The starting design was a 66-residue minibinder that laid two helices against its target, the type IV secretion protein Rhs from Pseudomonadota.

Target sequence: MPESQASCTKDSEVDKNIREARNHYNPFWFYDQVRNKGPWDYKQQGAQYQDLGNFNYGATGAAFGFPDTILYRMAGWAQRQAGTSKPAWGHPLGSSPYGDDPDDQEQIRHGIEYARCRCPS

Starting binder: ENYEERMRKYREAMREFRRAYRRMLRKARRESEEAAEEVRLLGMFKMEAAKSRKRMIIERHEAENQ

Every structure here, and every judgment of whether a change strengthened, weakened or preserved binding, came from computation rather than measurement.

The binder's second helix made most of the contacts. Its L41, L42, F45 and A49 covered a largely nonpolar target surface that included F66, I70, M74, W77 and L93, with E38 forming polar bonds at one end and S52 and R53 at the other. The first helix rested against the target's Y25, N26 and F28.

Trial 1 was A50W, and the computed binding call was a loss. Binder A50, in the second helix, had no steady contact with the target, and with tryptophan there the complex could not be modelled with confidence. That left no reliable contacts to explain the result. The starting design remained the running best.

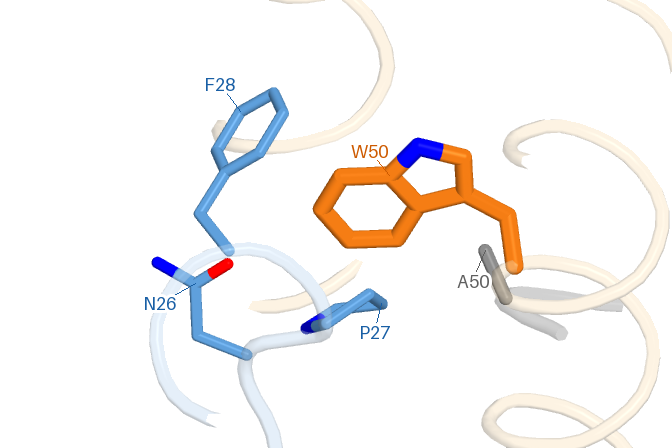
A50W near target N26, P27 and F28, with the old side chain in gray, the new one in orange and target residues in blue. The close-ups each come from a single predicted structure, whose polar contacts are dashed; the text goes by what most predictions agree on, which may be fewer bonds.

In trial 2, Y10W/A50G was predicted to make the binder bind better. In the first helix, Y10 had only grazed target Y25, whereas the larger W10 packed against it. G50 came into light contact with target P27, and binder E48 lost its contact with target I70. Better aromatic packing or a closer approach at position 50 may have helped, but neither change was tested alone. Both were carried forward.

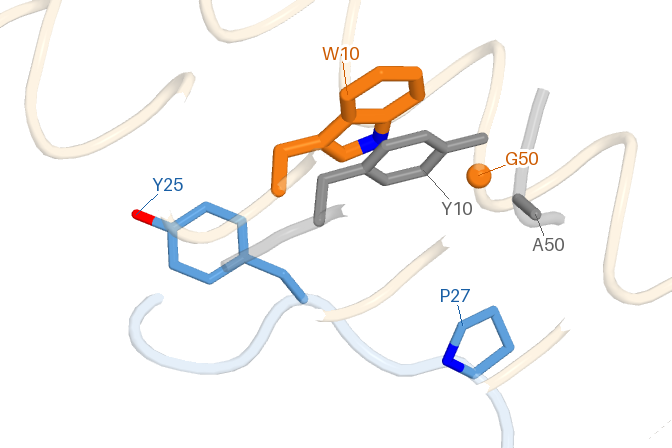
Y10W/A50G with target Y25 and P27.

Trial 3, R60E, appeared to leave predicted affinity much higher. Neither arginine nor glutamate at this position, late in the second helix, touched the target steadily, although binder E48 regained target I70. The contacts hardly explained so large a gain. Reversing the charge may have improved longer-range electrostatics or the way the helix sat. R60E joined the running best.

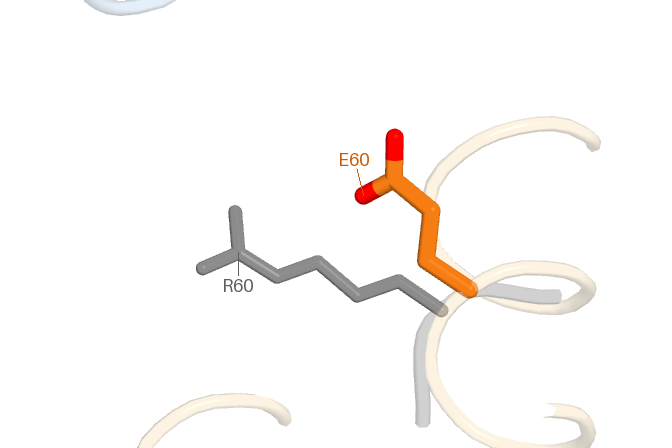
R60E, with no target residue close enough to be drawn.

For K46L in trial 4, the modelled binding call was a large gain. The lysine, midway along the second helix, had lain against target P27, F28 and Y31. Leucine kept those partners and also reached target F66 and M74. This patch is mostly hydrophobic, so leucine probably filled it without the cost of partly burying a charge. Binder W10 lost its packing on target Y25, but the design improved regardless, and K46L was kept.

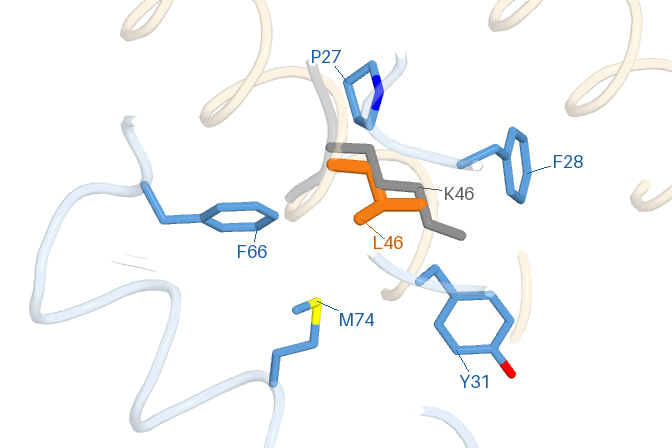
K46L among target P27, F28, Y31, F66 and M74.

With F45Y in trial 5, the binder was expected to bind about as well as the running best. In the second helix, F45 had nestled among target I70, R73, M74, W77, P92 and L93. Tyrosine retained I70, R73 and M74 and hydrogen-bonded to the backbone of P92, but no longer packed on W77 or L93. The new bond may have offset the lost packing. F45 stayed.

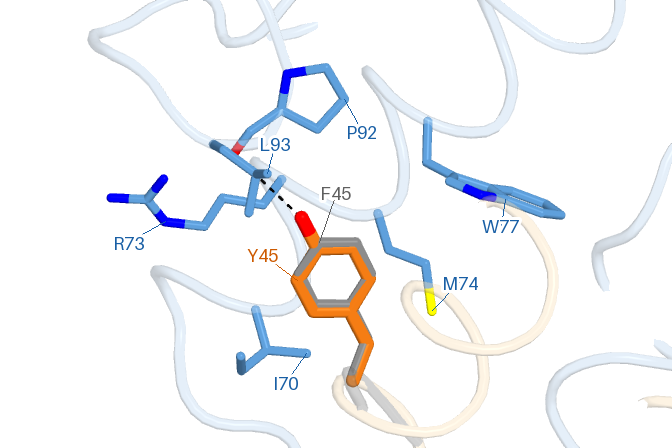
F45Y with target I70, R73, M74, W77, P92 and L93.

Trial 6, L42M, seemed to leave computed affinity about where it was. Leucine, in the second helix, had touched target Y31, M74 and W77. The more flexible methionine exchanged M74 for target F28, and binder W10 returned to target Y25. One set of nonpolar contacts apparently served as well as the other, and the change was not adopted.

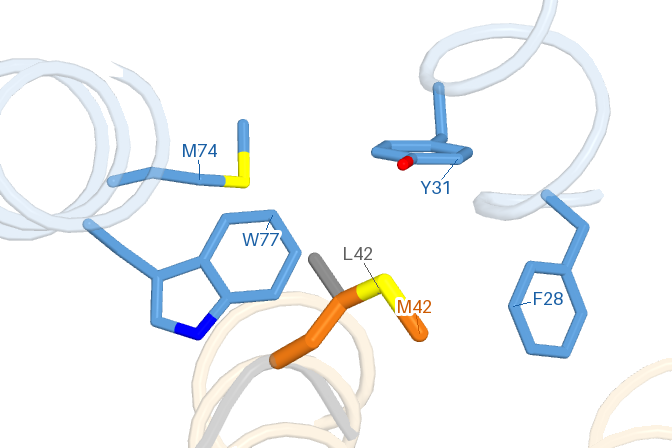
L42M with target F28, Y31, M74 and W77.

The predicted binding call for R6K, trial 7, was essentially no change. Both side chains packed on target Y25 from the first helix. Each offers a long aliphatic stem and a positive tip, which likely made them interchangeable beside an aromatic ring. The running best kept R6.

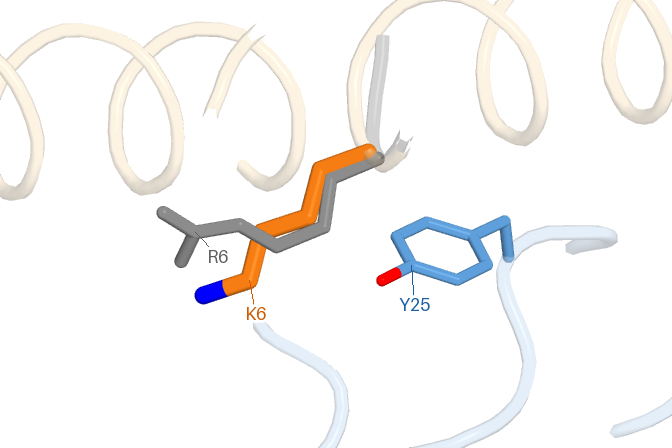
R6K beside target Y25.

In trial 8, A13I made the binder bind worse in the prediction. Isoleucine touched the same target residues as alanine, Y25 and N26, and binder A49 even gained target F64, so the contacts alone did not explain the loss. A bulky, β-branched residue may have fitted poorly where the first helix passed close to the target, and it also favors a helix less than alanine does. A13 was retained.

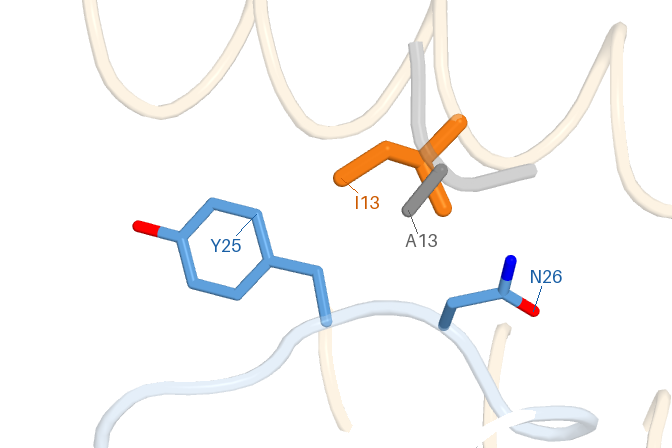
A13I with target Y25 and N26.

Trial 9, L46V, appeared to leave modelled affinity far lower. Leucine had spanned target P27, F28, Y31, F66 and M74, but the shorter valine reached only P27. Binder F17 also lost target P27, and binder L42 lost target M74. Taken with the lysine result, this suggested that position 46 needed both nonpolar character and enough length to fill the patch. L46 stayed.

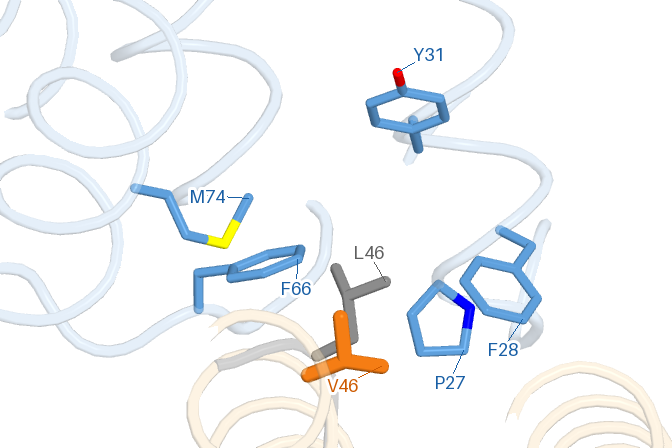
L46V with target P27, F28, Y31, F66 and M74.

For E48D in trial 10, the computed call was no real change in binding. Aspartate preserved both the negative charge and the contact with target I70, so the extra length of glutamate seemed to matter little at this second-helix position. The change was set aside.

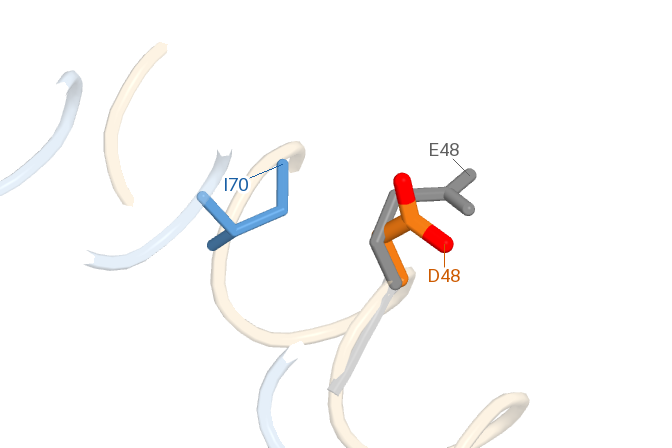
E48D beside target I70.

Trial 11, L42I, was predicted to make little difference to how the binder bound. Isoleucine kept the contacts with target Y31, M74 and W77, although binder F45 slipped off W77. Along with L42M, this suggested that position 42 accepted medium-sized hydrophobic residues of several shapes. Leucine remained in place.

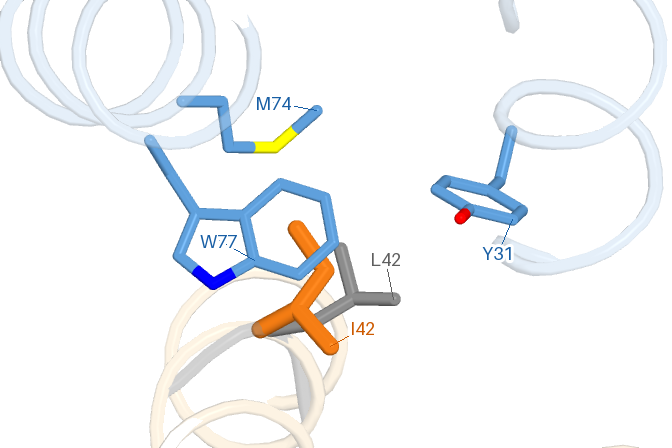
L42I with target Y31, M74 and W77.

In trial 12, F17H/G50W seemed to leave expected affinity much as it was. In the first helix, histidine kept phenylalanine's contacts with target P27 and F28, while W50 packed on P27, which glycine had only brushed. Binder M24 gained target Y31, and binder M14 lost P27. Tryptophan at position 50 had fared worse in trial 1, so its effect apparently depended on its surroundings. The smaller H17 might have made room, but the earlier changes could also have mattered. Neither change was carried forward.

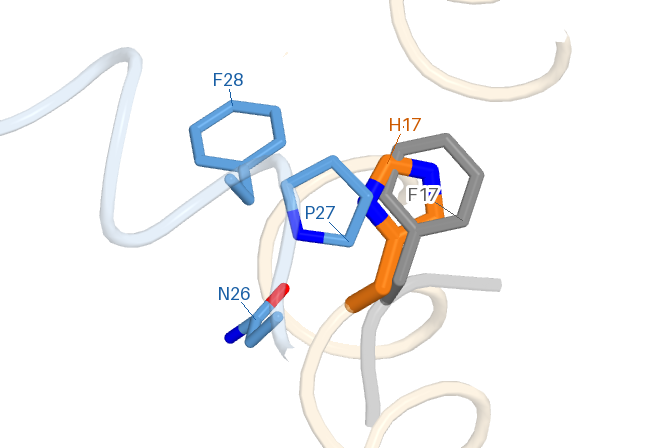
F17H with target N26, P27 and F28.

The modelled binding call for A49T, trial 13, was about even. Alanine, in the second helix, had touched target F66, and threonine added target F64. Meanwhile binder F45, L46 and E48 lost target L93, Y31 and I70, respectively. The extra bulk may have gained its contact at the expense of its neighbors. A49 was kept.

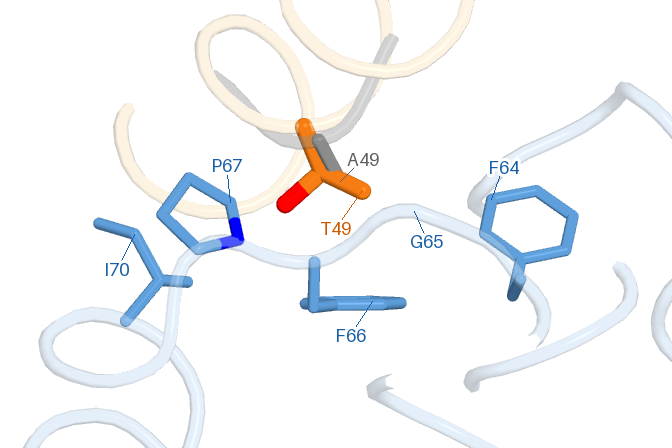
A49T with target F64, G65, F66, P67 and I70.

With L41W in trial 14, the binder was computed to bind much as before. Leucine, in the second helix, had rested on target W77 and L93, and the broad indole extended this to target H91 and P92. However, binder E38 lost its backbone hydrogen bond with target W77 and its salt bridge to target R80, and binder L42 lost target M74. Gains and losses plausibly cancelled, and L41 stayed.

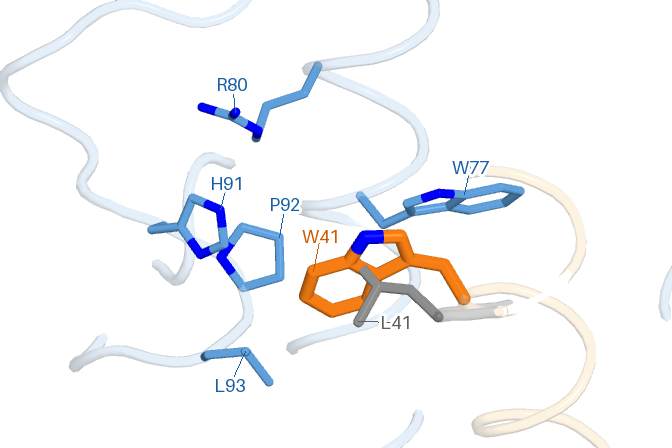
L41W with target W77, R80, H91, P92 and L93.

Trial 15, M56D, appeared to leave predicted affinity roughly level. Late in the second helix, methionine had only skimmed target R22, A63, F64 and G65, and aspartate skimmed G65 alone. Such loose contact probably explained why a very different side chain was tolerated. The change was not taken up.

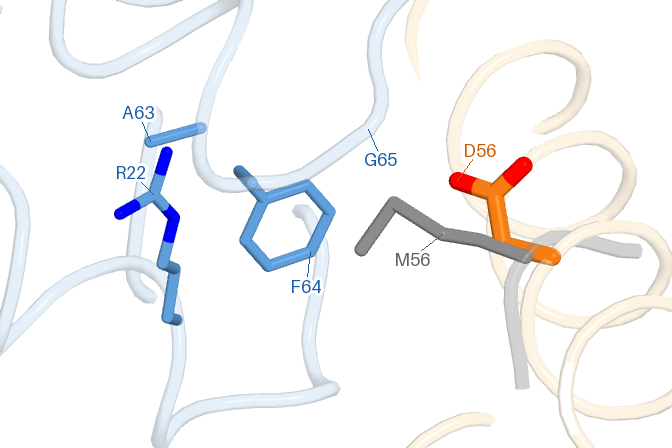
M56D near target R22, A63, F64 and G65.

For K9M in trial 16, the expected binding call was no appreciable change. Both residues lay against target Y25 from the first helix, suggesting that this contact used the aliphatic part of lysine more than its charge. K9 was retained.

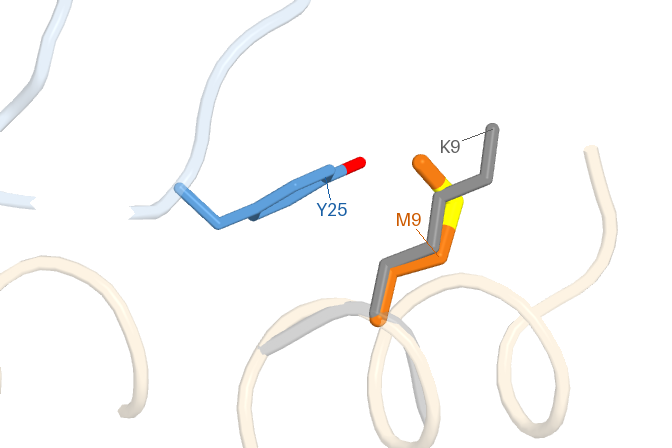
K9M beside target Y25.

The overall best was the design from trial 4, carrying Y10W/K46L/A50G/R60E. It was predicted to bind far better than the starting design, and its interface was modelled with confidence.

Final binder: ENYEERMRKWREAMREFRRAYRRMLRKARRESEEAAEEVRLLGMFLMEAGKSRKRMIIEEHEAENQ

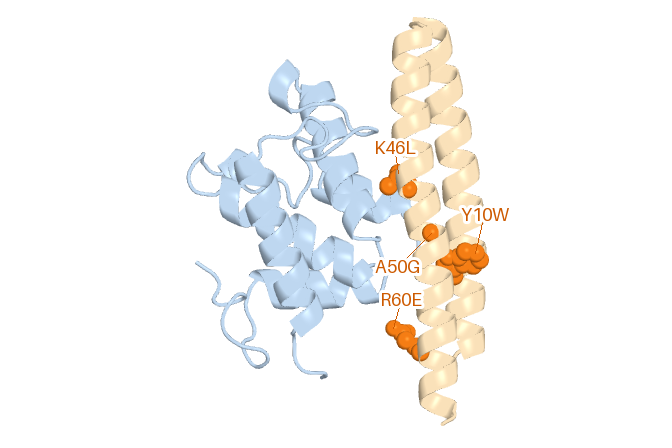
The whole final complex, with the target in pale blue, the binder in pale orange and the side chains that differ from the start as orange spheres.

Against this target, the predictions favored a hydrophobic face on the binder's second helix. Its clearest preference was leucine at position 46, reaching across target P27, F28, Y31, F66 and M74. Beside it, the models accepted phenylalanine or tyrosine at 45, a medium-sized hydrophobic residue at 42, leucine or tryptophan at 41, and a small residue at 49. Polar anchors flanked this face, though none was varied: binder E38 bonded to target W77, R80 and Q81, S52 to the backbone of target G65, and R53 to the backbone of target R22, H24 and F64.

The binder's first helix covered the target from Y25 to F28, with long side chains at 6 and 9, alanine at 13 and a ring at 17. The predictions also favored glutamate over arginine at binder position 60, despite its lack of steady contact, and W10 with G50 as a pair. They argued against lysine or the short valine at 46 and isoleucine at 13, and for caution with tryptophan at 50, which was tolerated only alongside other changes.